Researcher: The target is a YdhG-like domain-containing protein from Cohaesibacter: MTQSLDKMSKDVEAAFAAFPDPARMALLTVRRWIHEIAGARSDVGAIHEEVKWGQPSFATRPKTGCPIRLGMPKDGRSAALYVPCQSKLIAQLREHYDASPPANWQFEGKRAIHFDPTKPLPETELRHAITLGLTYYSAKRD

The starting nanobody, numbered sequentially along its chain, is: QVQLVESGGGLVQPGRSLRLSCAASGYSFDFVLMAWYRQAPGKQRELVASILYDGRTNYADSVKGRFTISRDNGKNTVYLQMNSLKPEDTAVYYCNVNFLSYWGQGTQVTVSS

The predicted pose of the binder on its target:
């Protein structure tokens, strides 16, 4: 437990600091969940944090999951969790959630989940998405 | 390795009930959904019911009001209570986790008079 949770590179720290509140605090909360889930699971590699396109990015080493990015769209109206658009992750989540979507949850194409950072975060649903992402390659998918 | 073991199927008359169980191992089910699918001969596998870690459920229209999905997170086990069974419910039933490609042998449910 003395790994990446205790240190954030200057570039990653700056990327989080650039988000306005309350989005910054919400995205730091999601970052904490990413590290908690990864640390509790033997089928998830160590989290490597870096900045991609100005946004915090979380990859696993070894590659057990797909990259997760945290950010905001240009219009600034939401906070977002991004995944590679070529993954099946968003499609799989839609199969469950589209008919009865969670409060404070909006899909974007095949790439993102948006939430309003001024409202209670959809914790169960975000932890579900994070778990799918971090184990994306360590478990076979249809 | 992920293993899924379904049980509880059988041959029953229309209107009767069965309770299916699925024990899962080799993957931690914290924060993920679990689901039941079924496949009748000559048909594609279809979603029957799903249940999220916090207990929220979703059902196919054909089983709403008759089937109840539940889970025991401490045992990594998911259940399907099937009431008022109809011949159309005849299928091999499979559990699945997080839409993974791991499938067990399934459990046969046959509803026939």
């Amino acid at each position: 437990m003395t790994q990446s949770l205790d240190k954030m590179s200057k570039d990653v720290e700056a990327a989080f600091a650039a988000f306005p509140d309350p989005a910054r605090m919400a995205l730091l909360t999601v970052r904490r969940w990413i590290h908690e889930i990864a640390g509790a699971r033997s089928d998830v590699g160590a989290i490597h944090e870096e900045v991609k396109w100005g946004q915090p990015s979380f990859a696993t080493r070894p590659k057990t999951g797909c990259p997760i990015r945290l950010g905001m769209p240009k219009d600034g109206r939401s906070a977002a969790l991004y995944v590679p658009c070529q993954s099946k992750l968003i499609a799989q989540l839609r199969e469950h959630y589209d008919a009865s979507p969670p409060a404070n949850w909006q899909f974007e194409g095949k790439r993102a989940i948006h939430f309003d950072p001024t409202k209670p975060l959809p914790e169960t649903e975000l932890r579900h998405a994070i778990t799918l992402g971090l184990t994306y390659y360590s478990a076979k998918r249809d | 390795q992920v293993q899924l073991v379904e049980s509880g199927g059988g041959l029953v008359q229309p209107g009767r009930s069965l309770r299916l169980s699925c024990a899962a191992s080799g993957y931690s089910f914290d924060f993920v959904l679990m689901a039941w699918y079924r496949q009748a001969p000559g048909k594609q596998r279809e979603l029957v019911a799903s249940i999220l870690y916090d207990g929220r459920t979703n059902y196919a229209d054909s089983v709403k009001g008759r089937f109840t999905i539940s889970r025991d997170n401490g045992k990594n086990t998911v259940y399907l209570q099937m009431n008022s069974l109809k011949p159309e419910d005849t299928a091999v039933y499979y559990c699945n986790v997080n839409f993974l490609s791991y499938w067990g042998q399934g459990t046969q449910v046959t509803v026939s008079s």

How does it sit?

Modeller: All three CDRs meet a largely helical surface. CDR1 reaches target Arg41, Arg127, Thr131 and Thr135, CDR2 lies near His96, Tyr97, Thr124 and Glu125, and CDR3 stretches from Gln92 to Lys140. All structures and outcomes here are computed, and none has been measured.

Researcher: Binder Val32 in CDR1 packs against target Thr131. Would V32A make the nanobody bind any differently?

Modeller: Yes, more weakly, by prediction. No reliable pose emerges, but alanine probably leaves a gap where valine's branches lay.

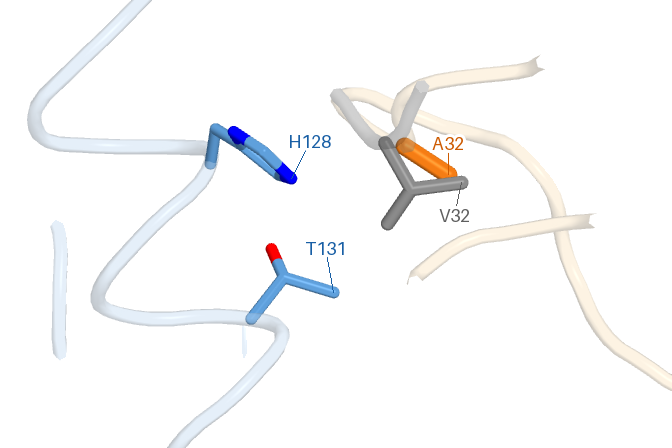
V32A near target His128 and Thr131, with the old side chain gray, the new one orange and target residues blue. Throughout, dashed lines are the polar contacts of just the one model drawn; some don't hold up in repeat predictions, and the text doesn't count them.

Researcher: Binder Leu52 in CDR2 rests on target Tyr97 and His128. Does L52S leave binding intact?

Modeller: No, it is predicted to impair binding. The placement is uncertain, though small, polar serine presumably cannot cover those rings as leucine does.

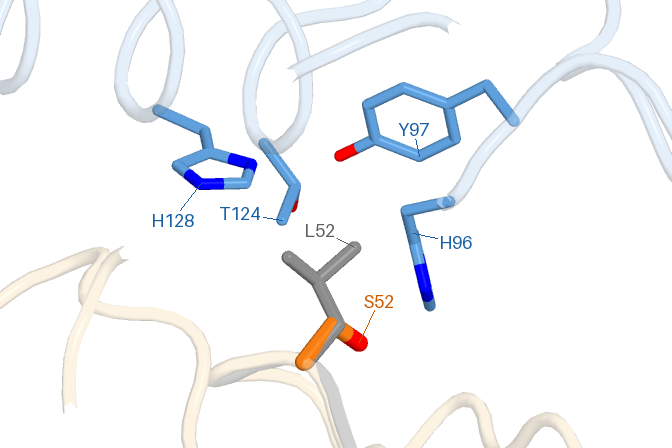
L52S overlaid on the earlier pose, near target Tyr97 and His128.

Researcher: Binder Arg56 in CDR2 forms a salt bridge with target Glu125. Would R56Y help or hurt?

Modeller: Hurt, the predictions say. The variant has no dependable pose, and losing the charge that pairs with the glutamate is a likely cause.

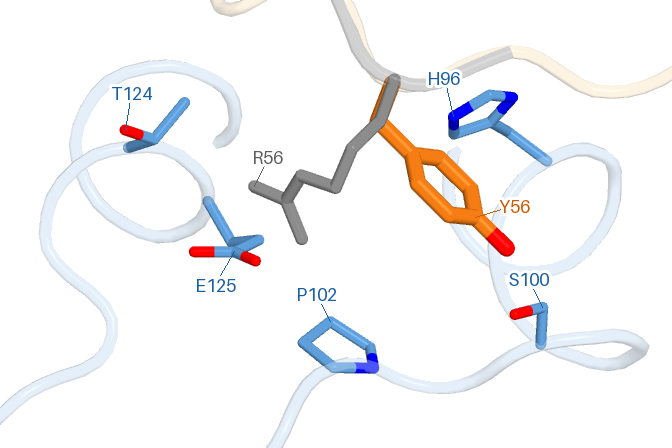
R56Y overlaid on the earlier pose, near target Ser100, Pro102 and Glu125.

Researcher: Binder Tyr102 in CDR3 lies against target Ala139 and Lys140. Would Y102V alter binding?

Modeller: Yes, expected binding is weaker. Its new contacts are unclear, but valine may be too short to reach that loop.

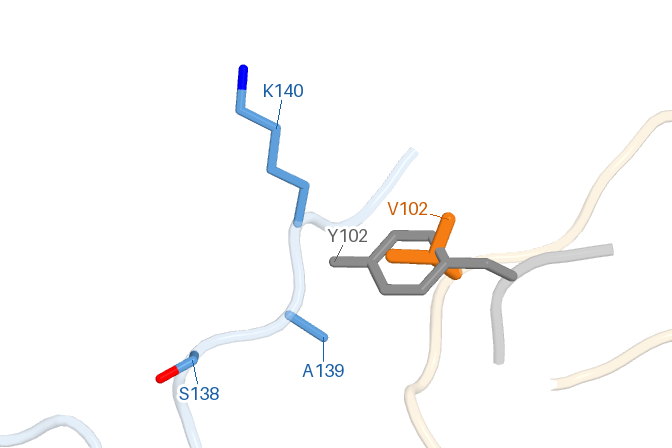
Y102V near target Ala139 and Lys140.

Researcher: Binder Tyr27 in CDR1 packs on target Thr135 and hydrogen-bonds to it. Does binding survive Y27H?

Modeller: It suffers in the model, with no trustworthy pose. Histidine can hydrogen-bond too, but perhaps lacks tyrosine's reach. The starting design remains the current lead.

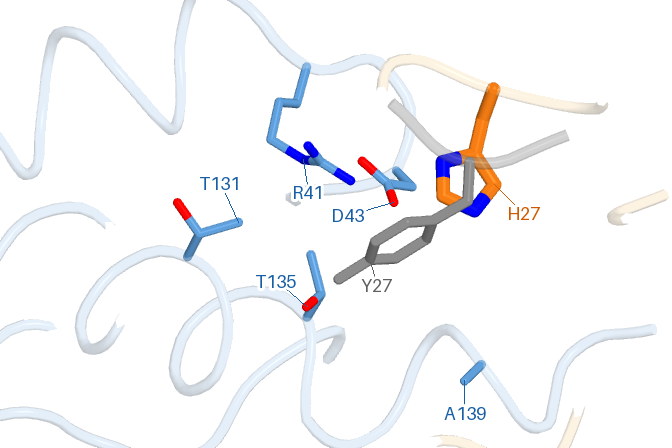
Y27H near target Arg41 and Thr135.

Researcher: Binder Phe99 in CDR3 touches target Gln92 and Glu95. Would F99W help or hurt?

Modeller: It is predicted to help. Tryptophan packs on target Gln92, His96 and Leu132, hydrogen-bonds to Glu95, and makes a backbone-to-backbone bond with Asp142. Its broader ring and NH donor likely suit this partly polar patch, although binder Ser50 loses its bond to target His96. This becomes the current lead.

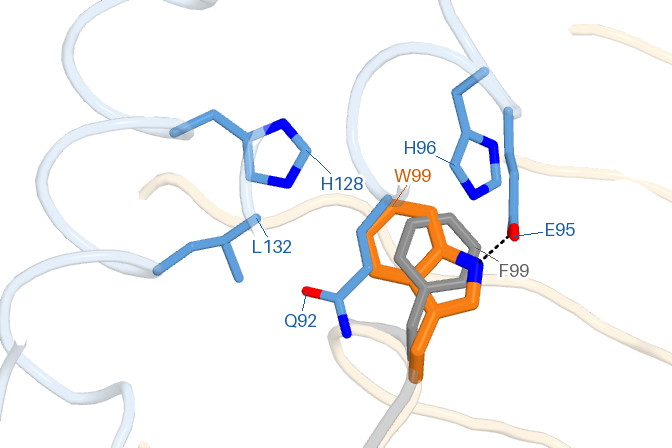
F99W near target Gln92, Glu95, His96 and Leu132.

Researcher: In that design, binder Ser28 in CDR1 makes a backbone hydrogen bond to target Arg41, while binder Asn98 in CDR3 has no persistent contact. Would S28T/N98D bind differently?

Modeller: Yes, more strongly, as computed. Thr28 keeps the bond and adds packing on Arg41. Asp98 hydrogen-bonds to target His128, packs on Leu132 and makes a backbone bond to Arg141. Binder Ser50 regains target His96, while binder Tyr27 leaves target Thr135. The extra methyl or the acid near basic residues could be responsible, but neither is isolated. Both carry forward.

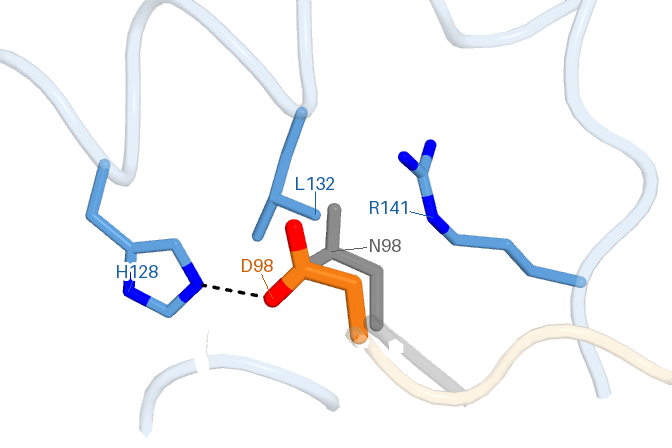
N98D near target His128, Leu132 and Arg141.

Researcher: Binder Phe31 in CDR1 packs on target Arg127. Does F31L leave binding intact?

Modeller: No, predicted binding falls sharply. There is no convincing pose to inspect, but leucine lacks the flat aromatic face that probably suits the arginine.

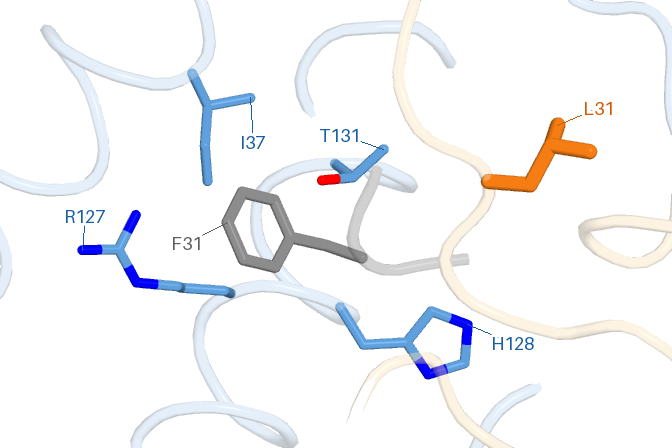
F31L overlaid on the earlier pose, near target Ile37 and Arg127.

Researcher: Binder Asp54 in CDR2 touches target Thr124. Would D54N help or hurt?

Modeller: Help, according to the model. Asn54 keeps that contact and hydrogen-bonds to target Glu125, while binder Tyr27 gains a bond to target Arg41. The amide plausibly replaces repulsion between two acids with a hydrogen bond. This is now the current lead.

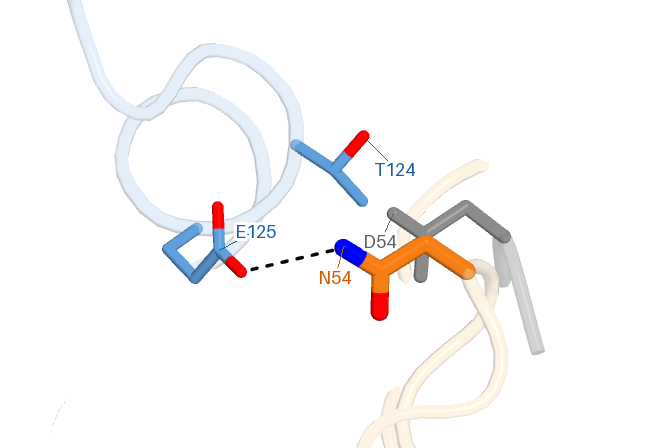
D54N near target Thr124 and Glu125.

Researcher: Binder Tyr53 in CDR2 only grazes target Thr124. Would Y53F make a difference?

Modeller: No, essentially none is predicted. Phenylalanine brushes Thr124 just as lightly, suggesting the hydroxyl contributes little. The current lead keeps tyrosine.

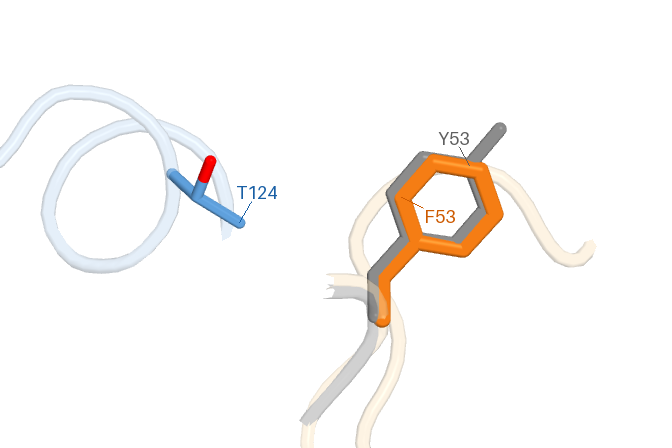
Y53F near target Thr124.

Researcher: Binder Thr28 holds target Arg41. Binder Trp99 now packs on target Gln92, His128 and Leu132 and bonds to Glu95 and Asp142. Does T28Y/W99H preserve binding?

Modeller: No, modelled binding is far weaker. Tyr28 finds no lasting contact, and His99 retains only the packing on target Gln92 and Leu132. Binder Tyr37 picks up target Glu95. The lost hydrogen bonds probably matter, but the blame cannot be divided between the changes.

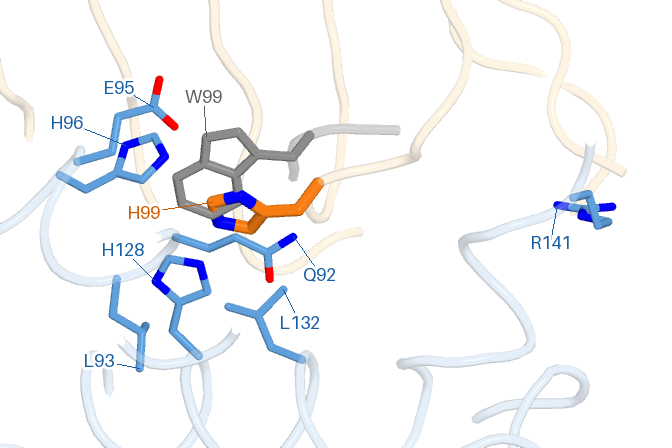
W99H near target Gln92, Glu95, His128 and Leu132.

Researcher: The current lead still has Phe31 against target Arg127. Would F31W help or hurt?

Modeller: It is expected to help. Trp31 keeps target Arg127 and also reaches Ile37 and Thr124, while binder Leu100 gains packing on target Arg141. The larger aromatic surface seems to fill this site better. The change carries forward.

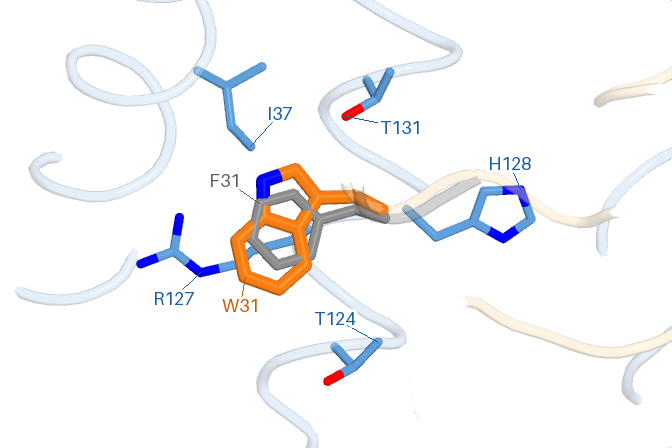
F31W near target Ile37, Thr124 and Arg127.

Researcher: Binder Trp99 here packs on target Gln92, Glu95, His128 and Leu132, still hydrogen-bonding to Glu95. Would W99P bind differently?

Modeller: Yes, far more weakly in the prediction. Proline touches only target Leu132, and binder Tyr27, Ser50 and Leu52 lose their respective contacts with target Arg141, His96 and Tyr97. Proline has neither the broad ring nor the donor, and may also distort CDR3.

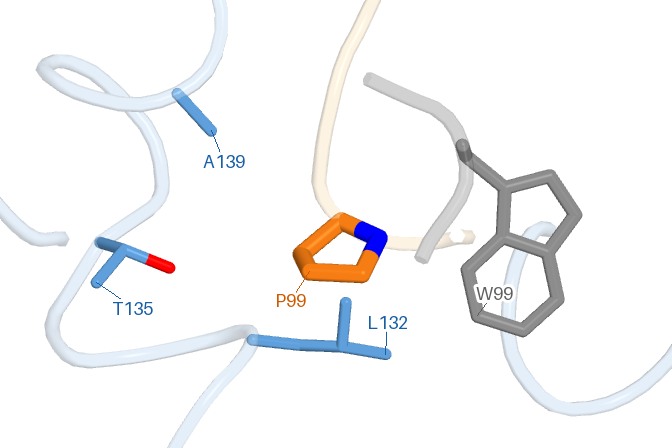
W99P near target Leu132, with the old binder overlaid on the new pose.

Researcher: Binder Trp31 spans target Ile37, Thr124 and Arg127. Does W31Q leave binding intact?

Modeller: No, it lowers computed binding. Glutamine merely skims target His128. Binder Thr28 loses its bond to target Arg41, and binder Leu52 slips off target Thr124 and Glu125, despite some new packing elsewhere. As with leucine, the missing aromatic face is the likely problem.

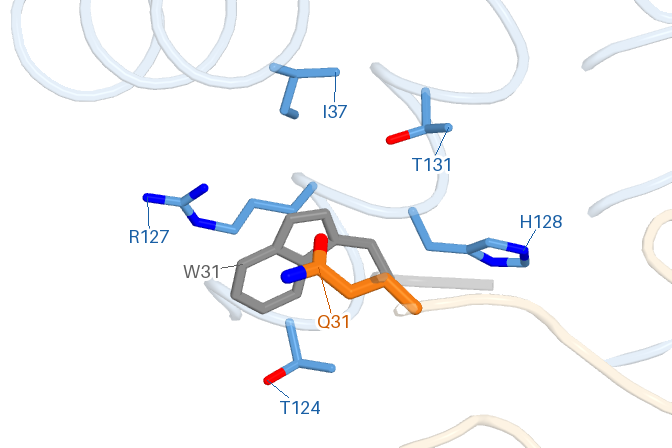
W31Q near target Ile37, Thr124, Arg127 and His128.

Researcher: Binder Val32 now just brushes target His128. Binder Arg56 pairs with target Glu125, packs on Tyr97 and Pro102, and bonds to the Ser100 backbone. Would V32L/R56W help or hurt?

Modeller: Hurt badly, by prediction, and no credible pose remains. Losing the salt bridge would fit the R56Y result, but leucine might also crowd its neighbours, so the cause stays unresolved.

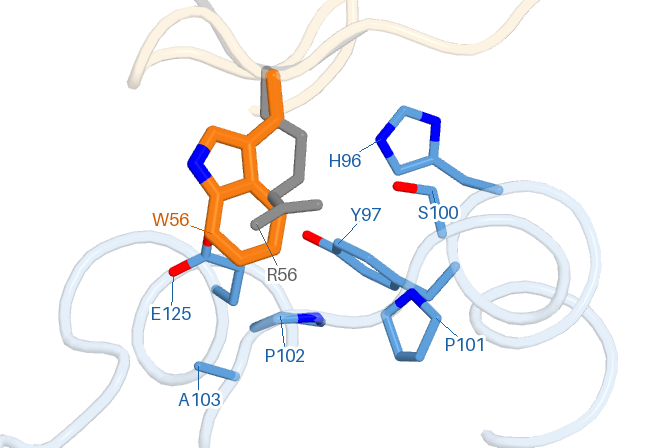
R56W overlaid on the earlier pose, near target Tyr97, Ser100, Pro102 and Glu125.

Researcher: Which design is best overall?

Modeller: The one carrying S28T/F31W/D54N/N98D/F99W. It has a confidently modelled interface and is predicted to bind far better than the start. Its sequence is: QVQLVESGGGLVQPGRSLRLSCAASGYTFDWVLMAWYRQAPGKQRELVASILYNGRTNYADSVKGRFTISRDNGKNTVYLQMNSLKPEDTAVYYCNVDWLSYWGQGTQVTVSS

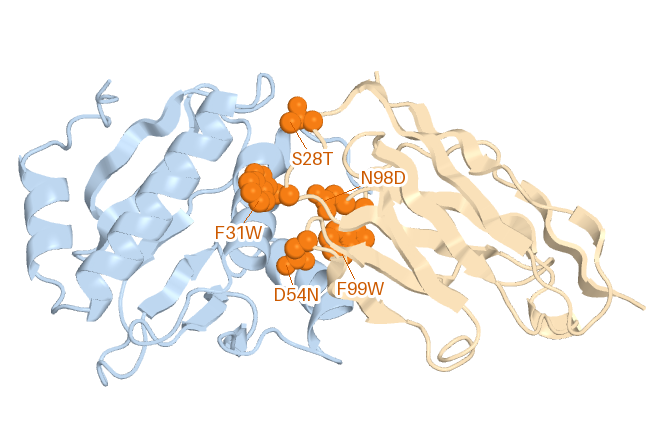
The final complex, with the target pale blue, the binder pale orange and side chains that differ from the start as orange spheres.

Researcher: What does this target want from a binder?

Modeller: The predictions favor tryptophan at binder positions 31 and 99, the first covering target Ile37, Thr124 and Arg127, the second packing around Leu132 and donating a hydrogen bond to Glu95. Near target Glu125, they favor a positive arginine at binder position 56 and a neutral amide at 54. Between these patches, binder Leu52 supplies hydrophobic cover for target Tyr97 and His128. Binder Thr28 and Asp98 are favored as a pair, engaging target Arg41 and His128 respectively.

They also favor keeping binder Tyr27, Val32 and Tyr102, though the evidence there comes from uncertain poses, while position 53 tolerates phenylalanine. Avoid shrinking the packing residues, removing the aromatic ring at 31, putting proline at 99, placing an acid beside target Glu125, or trading binder Arg56 for an aromatic.